An arginine juts from the middle of a helix at this site on the target, a MarR family transcriptional regulator from Marinobacterium, with phenylalanines to one side of it and a tryptophan to the other.

Target sequence: MQFDDCLFFHLTTAARCASRYWKQAVCDFGITGVQAMVLNVLHEQEGVSAASLGKKACLDSATLSGVLDRLERDRLLQRAPCSEDGRAIRVSLTPEGRELAARVHTRMEEANSTYSERLSTAELRQLQRLLTKLQ

The starting design is a helical minibinder of 70 residues: PNGFRGLTRSELHIARMMLNLYAAMKDFFGDDLSPDRIVEMIARAFGGSPEMRRLARAARAQYEIRVANQ

Here is the predicted structure of the unmutated complex.
Amino acid sequence: MQFDDCLFFHLTTAARCASRYWKQAVCDFGITGVQAMVLNVLHEQEGVSAASLGKKACLDSATLSGVLDRLERDRLLQRAPCSEDGRAIRVSLTPEGRELAARVHTRMEEANSTYSERLSTAELRQLQRLLTKLQ
Amino acid sequence: PNGFRGLTRSELHIARMMLNLYAAMKDFFGDDLSPDRIVEMIARAFGGSPEMRRLARAARAQYEIRVANQ
């Protein structure tokens, strides 16, 4: 089968499986995988600019804006102008958002550890190196 | 039910890869990214031609068929 030899097909198949796993890991919090990722970045670094948050989460500005709108509507974060640069927007967790982000962070660490058990330490290290070479 | 009806062998290969990407994005983004936006992002990743947009829409349709049958 020609597509069984296709690296792109294998990469997209693996991405589908990983995305399903990630979604299931956080679904009982009532959030999406991308929302969990944004909360996890903020758990580590509150008060960052929206631009910095987008870079850390690998999201374009339009997509990030939509995710932030939903999280703010749910009262999990707040946006405010940066005092040093009135054009920059700073993102901070609310008290409720801070509590949820801490729980999400722990869940994400557990899920990543469990998912990675499919590979030995040597295999995981090699996979990471190979994926970097393809970038 | 088959959203891929009438595709050539070549087109089917592409549409299956697009289906994997659509499912991955839908699972990760949920309602934070609209289906139309996902289709456009996938089509652009494959060059953005009218044919690639048609195949990306076929992939979305196939995803919706599979979800409805679960």

Every structure and every shift in binding described here comes from computation, not from measurement. All mutations are in the binder, and each variant is compared with its parent, the best design up to that point.

After F29P and R37D, does the binder hold the target more or less avidly?

Result: Less avidly, the prediction suggests. In the parent, F29 on helix 1 rests against target V34, L59 and T63, while R37 on helix 2 forms a salt bridge with target D60. The variant cannot be placed reliably on the target. Proline may distort the helix and aspartate may repel target D60, but the two effects cannot be separated.

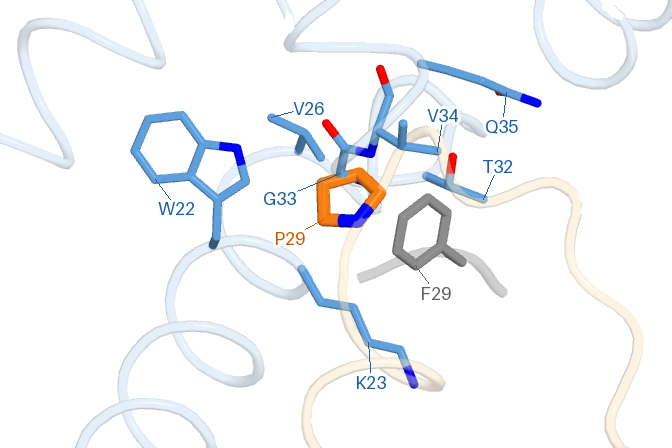
F29P overlaid on the parent's pose near target W22, G33 and V34, with the old side chain gray, the new one orange and target residues blue. Here and below, any dashes link polar atoms that lie close in one sampled model; the text follows the consensus of the predictions, so the two can differ.

Does F29L bring about stronger binding than the parent's?

Result: No, predicted binding weakens. The ring that meets target V34, L59 and T63 is gone, and no dependable binding mode emerges. Leucine is also hydrophobic, so this patch probably needs the reach or flat face of an aromatic ring.

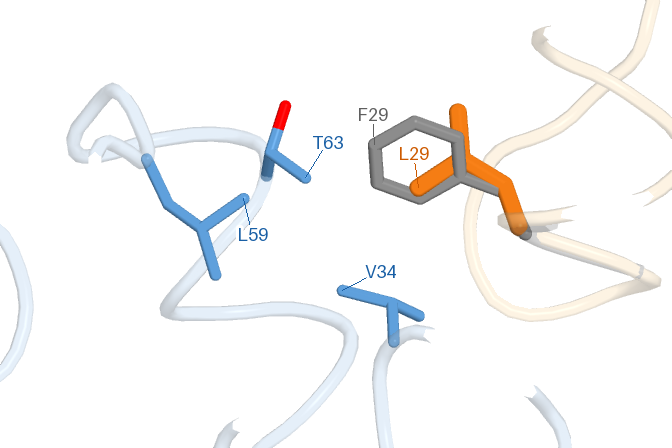
F29L beside target V34, L59 and T63.

Should the combination of M17R, N20Q and D32F be avoided?

Result: Yes, modelled binding drops. On the parent's helix 1, M17 touches target F8 and F9, and N20 hydrogen-bonds to target T12, T13 and R16. In the following loop, D32 pairs with target R70. The variant's position is uncertain, and any of the changes could be responsible: a charge among aromatic rings, a longer amide or a missing carboxylate.

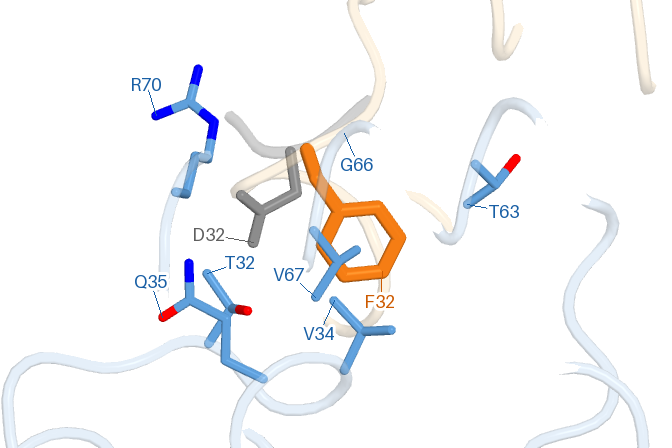
D32F overlaid on the parent's pose, near target T32, Q35 and R70.

Does the L19E variant gain or lose affinity compared with the parent?

Result: Neither; predicted affinity is about the same, and the parent stays. Leucine and glutamate alike only graze target R16 from this spot on helix 1. An opposite charge nearby seems to offer little unless it is positioned to pair.

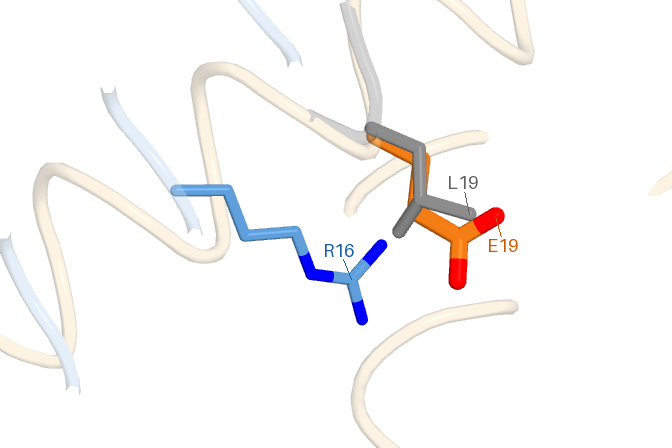
L19E beside target R16.

What happens to binding with A24S and D27Q?

Result: Very little; computed binding is roughly unchanged, and neither mutation is kept. On helix 1, residue 24 still touches target R16 but loses a backbone hydrogen bond to target S19. Q27 retains contact with target R20, giving up aspartate's contact with target S19 and its salt bridge to target K23. Elsewhere, the binder's own R16 now meets target F3. The lost interactions may be minor, or offset by that gain.

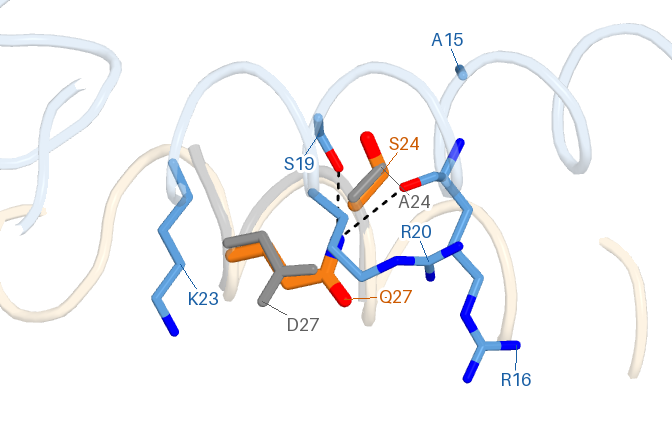
D27Q and A24S facing target R16, S19, R20 and K23.

Does L21I hurt binding?

Result: No, predicted binding is essentially unchanged, and the parent is retained. Leucine on helix 1 lies against target T12, and isoleucine reaches target F8 as well. Binder R16 again picks up target F3. These added contacts bring no evident benefit.

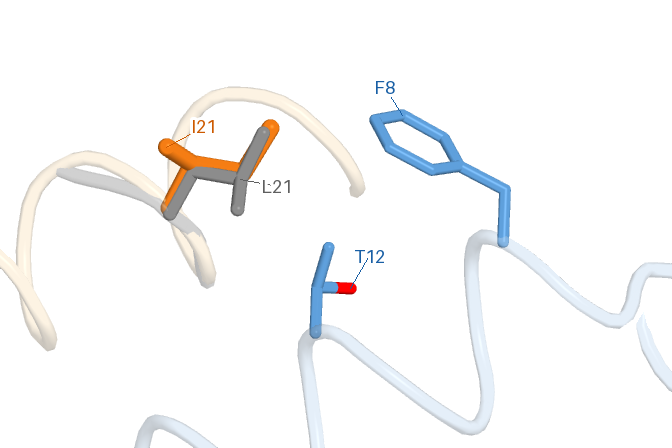
L21I next to target F8 and T12.

After M17Y, N20E and D31E, is the target bound more or less avidly?

Result: Less avidly, by prediction. The parent uses M17 against target F8 and F9, N20 for hydrogen bonds, and loop residue D31 for a backbone hydrogen bond with target R70. The variant has no convincing docked arrangement. Tyrosine may crowd the rings, and glutamate lacks asparagine's hydrogen-bond donor, but no single culprit is isolated.

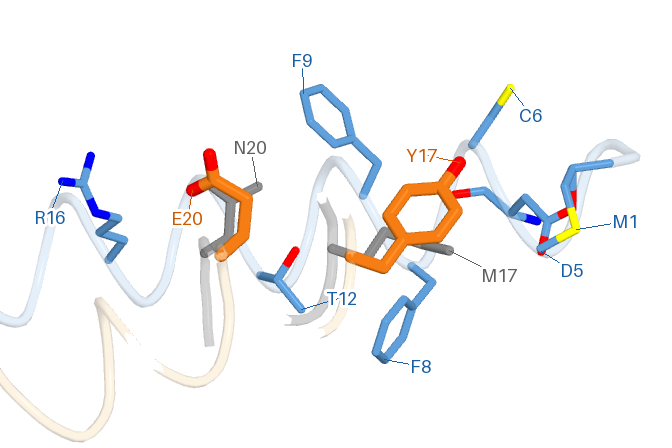
M17Y and N20E near target F8, F9, T12 and R16.

Do D27Y and F29Y produce stronger binding than the parent's?

Result: Yes, far stronger binding is predicted, and this variant becomes the parent. Y27 lies along target S19, R20 and K23 as aspartate does, though without the salt bridge. Y29 keeps phenylalanine's partners, target V34, L59 and T63. Binder R16 also gains contact with target F3, and binder N20 settles against target T13.

A ring at 27 plausibly covers more of the long arginine and lysine side chains, while tyrosine at 29 preserves the aromatic shape that leucine lacks. Since the mutations arrive together, the credit belongs to the pair.

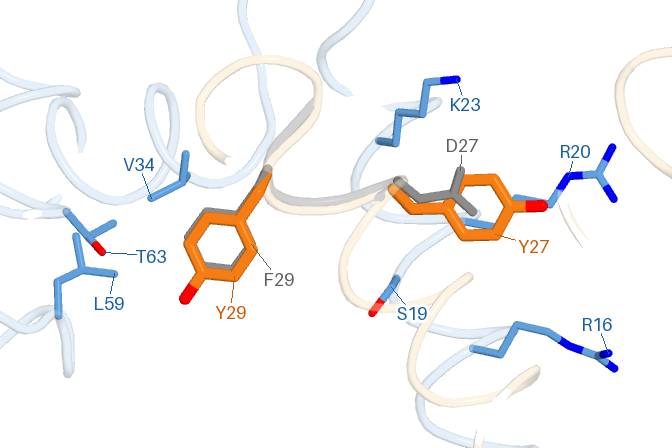
D27Y and F29Y with target S19, R20, K23, V34, L59 and T63.

Should H13L, R16A and K26R, all on helix 1, be avoided?

Result: No, together they boost predicted binding, and all three pass into the new parent. L13 touches target F3 and C6, just as histidine does. Binder A16 keeps arginine's contact with target F3 and adds target F9. Residue 26 has no lasting contact in either form. Nonpolar side chains probably suit this greasy patch better, although their individual contributions are unknown.

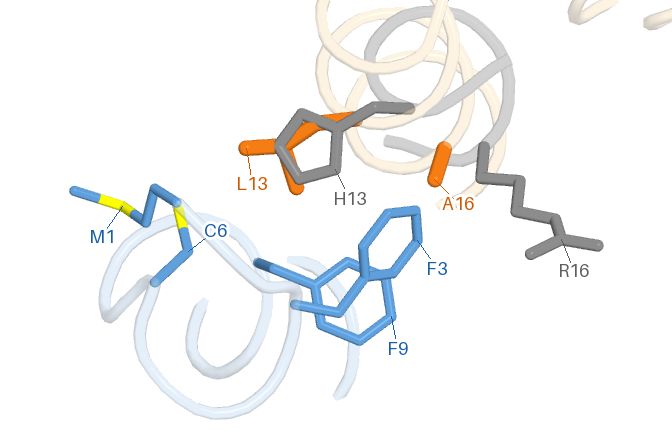
H13L and R16A against target F3, C6 and F9.

What happens to binding if we go with M17F and N20L?

Result: Modelled binding gets much weaker. No trustworthy complex replaces the parent's, in which M17 fits against target F8 and F9 and N20 bonds to target T12, T13 and R16. Leucine's side chain cannot make those hydrogen bonds, and a rigid ring may fit less well than flexible methionine. Either change, or both, could explain the loss.

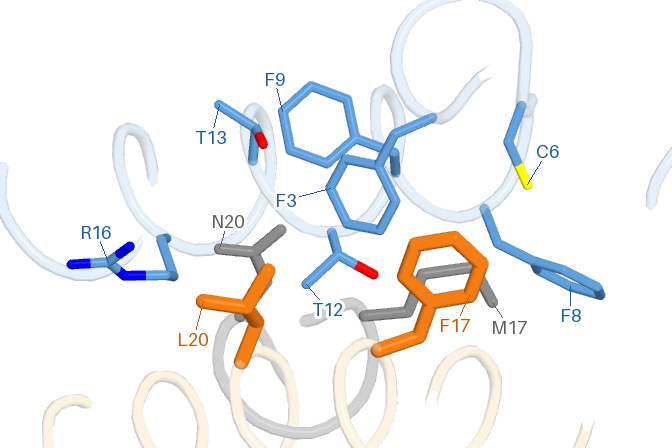
M17F and N20L near target F8, F9, T12, T13 and R16.

Does A45E hurt binding?

Result: No, computed binding is essentially the same, and the mutation is left behind. Neither side chain engages the target consistently from this helix 2 position, which probably explains the tolerance.

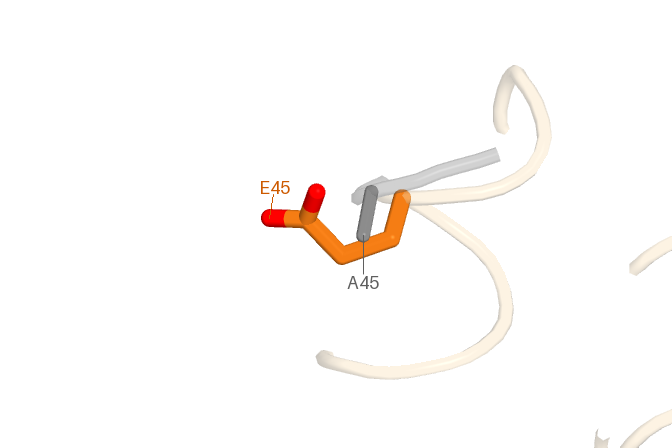
A45E, with no target residue close enough to be drawn.

After A24W, does the binder grip the target more or less avidly?

Result: Far less avidly, according to the prediction. In the parent, this small helix 1 residue sits directly against target R16. The variant finds no well-defined position, probably because the indole is too bulky for the gap. That fits the earlier tolerance of a small serine here, alongside D27Q.

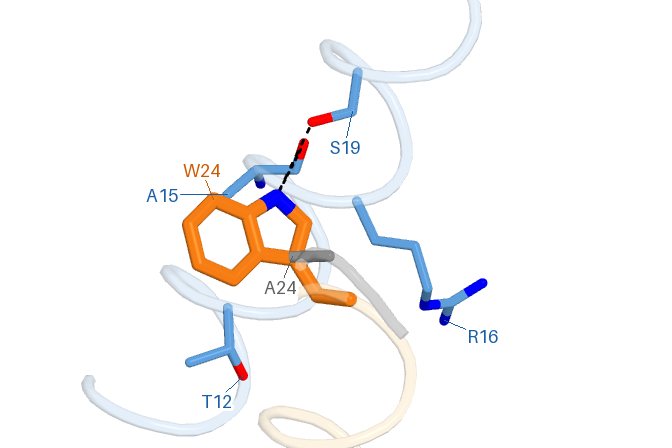
A24W among target T12, A15, R16 and S19.

Do L21H, A24K and F28Q bring about stronger binding than the parent's?

Result: No, predicted binding weakens sharply. The parent's F28, late in helix 1, nestles among target W22, G33, V34 and M37, and its backbone hydrogen-bonds to that of target G33 and V34. Binder L21 and A24 touch target T12 and R16, respectively. The variant cannot be docked with confidence. Glutamine may leave the pocket underfilled, lysine may crowd and repel the arginine, and histidine adds polarity, but their shares of the loss are unknown.

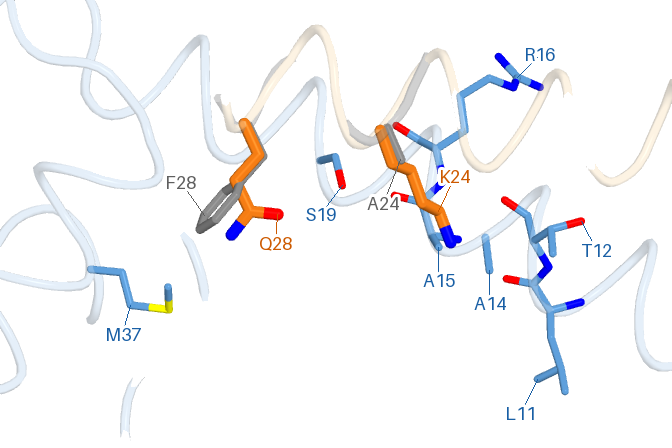
F28Q and A24K overlaid on the parent's pose, near target A15, R16, S19 and M37.

Should R66E be avoided?

Result: No, it raises predicted binding and is carried forward. The parent's R66, on helix 3, has no stable partner, and in the starting design it lies near the like charge of target R16. E66 forms a salt bridge with that arginine, the likely source of the gain. The contrast with L19E suggests that placement matters as much as charge.

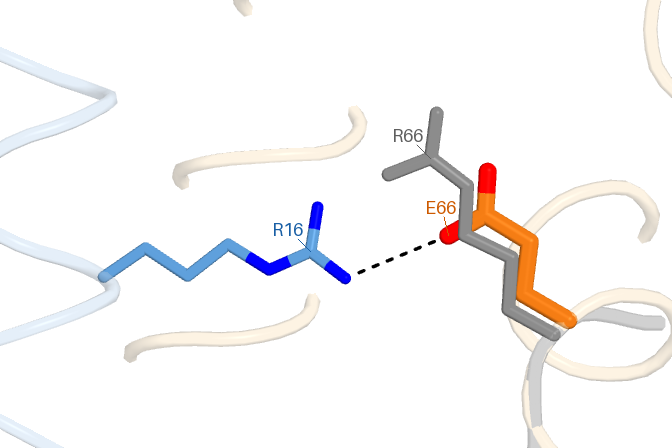
R66E beside target R16.

Does the I65E variant gain or lose affinity relative to the parent?

Result: Neither; computed affinity is roughly conserved, and the parent stands. Although adjacent to E66 on helix 3, residue 65 makes no persistent target contact before or after. Extra negative charge alone appears insufficient.

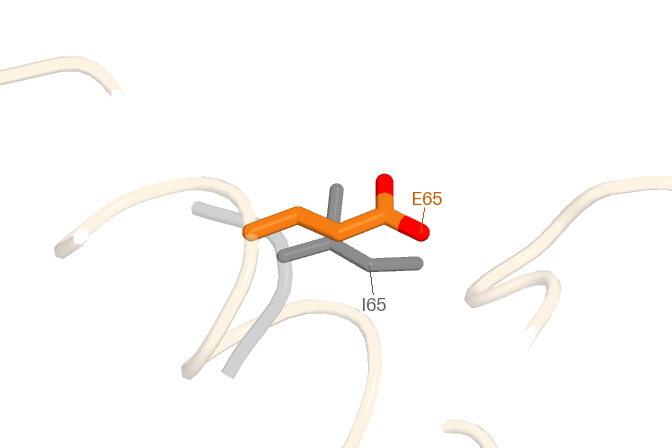
I65E, with no target residue near enough to show.

What happens to binding with N20I?

Result: It is predicted to get far weaker. Asparagine both fits against and hydrogen-bonds to target T12, T13 and R16, whereas the isoleucine variant has no reliable placement. This single mutation isolates position 20. Together with the losses in variants carrying glutamine, glutamate or leucine there, it suggests a need for both the length and the polar amide of asparagine.

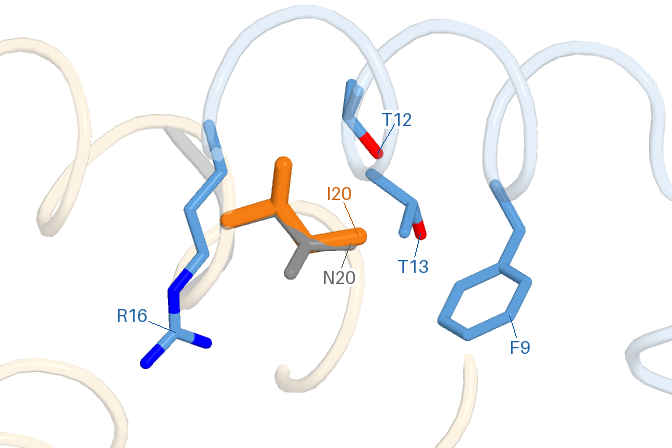
N20I overlaid on the parent's pose, near target T12, T13 and R16.

Does Y29E hurt binding?

Result: Yes, it hurts predicted binding badly. Tyrosine covers target V34, L59 and T63, while glutamate merely brushes target T32. Binder D32 also loses its packing against target Q35. A charged side chain seems poorly suited to this largely nonpolar patch, and, as with F29L, removing the ring is costly.

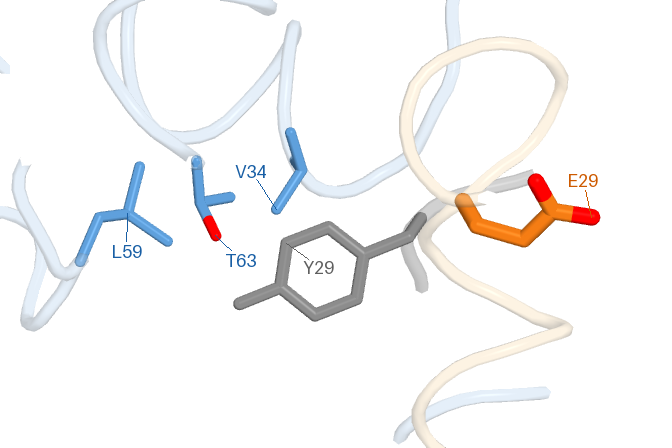
Y29E with target V34, L59 and T63.

After D32K, does the binder bind more or less avidly?

Result: Much less avidly, as modelled. From the loop, D32 hydrogen-bonds to target T32 and Q35, lies against target V34 and V67, and forms a salt bridge with target R70. With lysine, the binder has no settled position. Reversing the charge probably breaks this network and turns attraction to the arginine into repulsion.

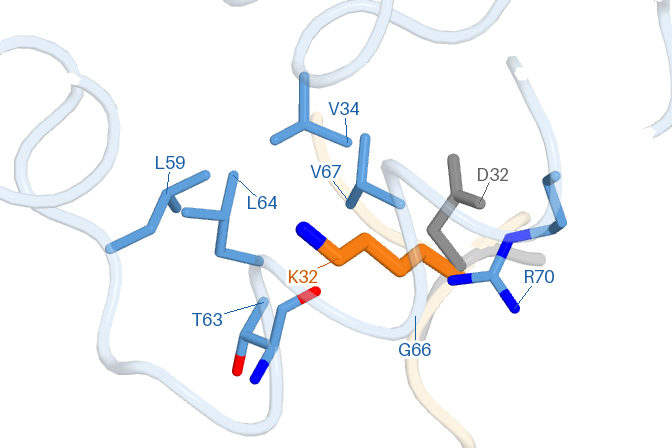
D32K overlaid on the parent's pose, near target V34, V67 and R70.

Does M25K bring about stronger binding than the parent's?

Result: Yes, stronger binding is predicted, and the mutation is kept. Neither methionine nor lysine at this helix 1 position stays in touch with the target, and binder F46 loses its contact with target F8. The contacts do not explain the improvement.

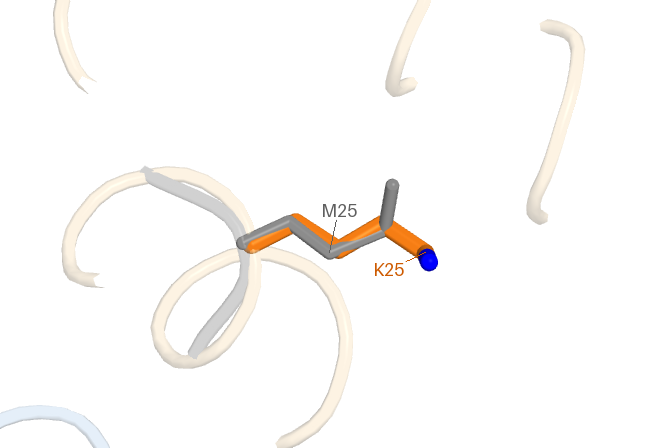
M25K, with no target residue within drawing range.

The best design overall carries H13L, R16A, M25K, K26R, D27Y, F29Y and R66E. It is predicted to bind far better than the starting design, and its interface is modelled with confidence.

Final sequence: PNGFRGLTRSELLIAAMMLNLYAAKRYFYGDDLSPDRIVEMIARAFGGSPEMRRLARAARAQYEIEVANQ

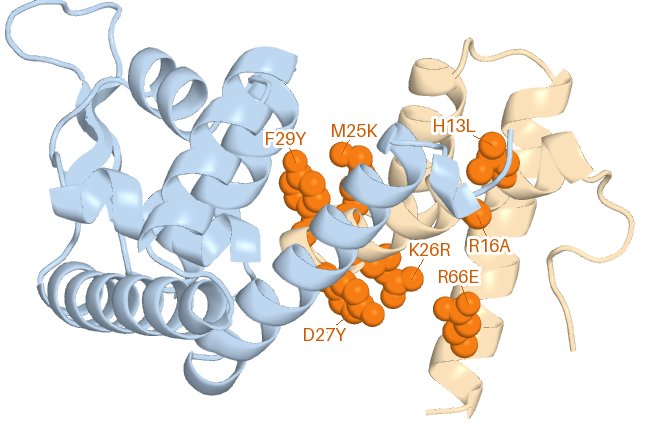
The whole final complex, with the target pale blue, the binder pale orange and side chains that differ from the start as orange spheres.

For this target, the predictions favor a helix with a precise polar center between two nonpolar ends. At one end, binder L13, A16 and M17 cover the patch formed by target F3, C6, F8 and F9. In the center, they favor asparagine at 20 for target T12, T13 and R16, leucine or isoleucine at 21, and a small residue at 24. At the other end they favor aromatic rings: Y27 along target R20 and K23, F28 beside target W22 and M37, and Y29 against target V34 and L59. The evidence for positions 13, 16, 17, 27 and 28 comes only from combined mutations.

The predictions also favor acidic residues placed to meet the target's arginines, with D32 for target R70 and E66 for target R16, and they prefer lysine to methionine at 25 for reasons that remain unclear. Glutamate at 19, 45 or 65 makes little computed difference. The changes they most clearly warn against are a hydrophobic replacement at 20, bulk at 24, loss of the ring at 29 and a positive charge at 32.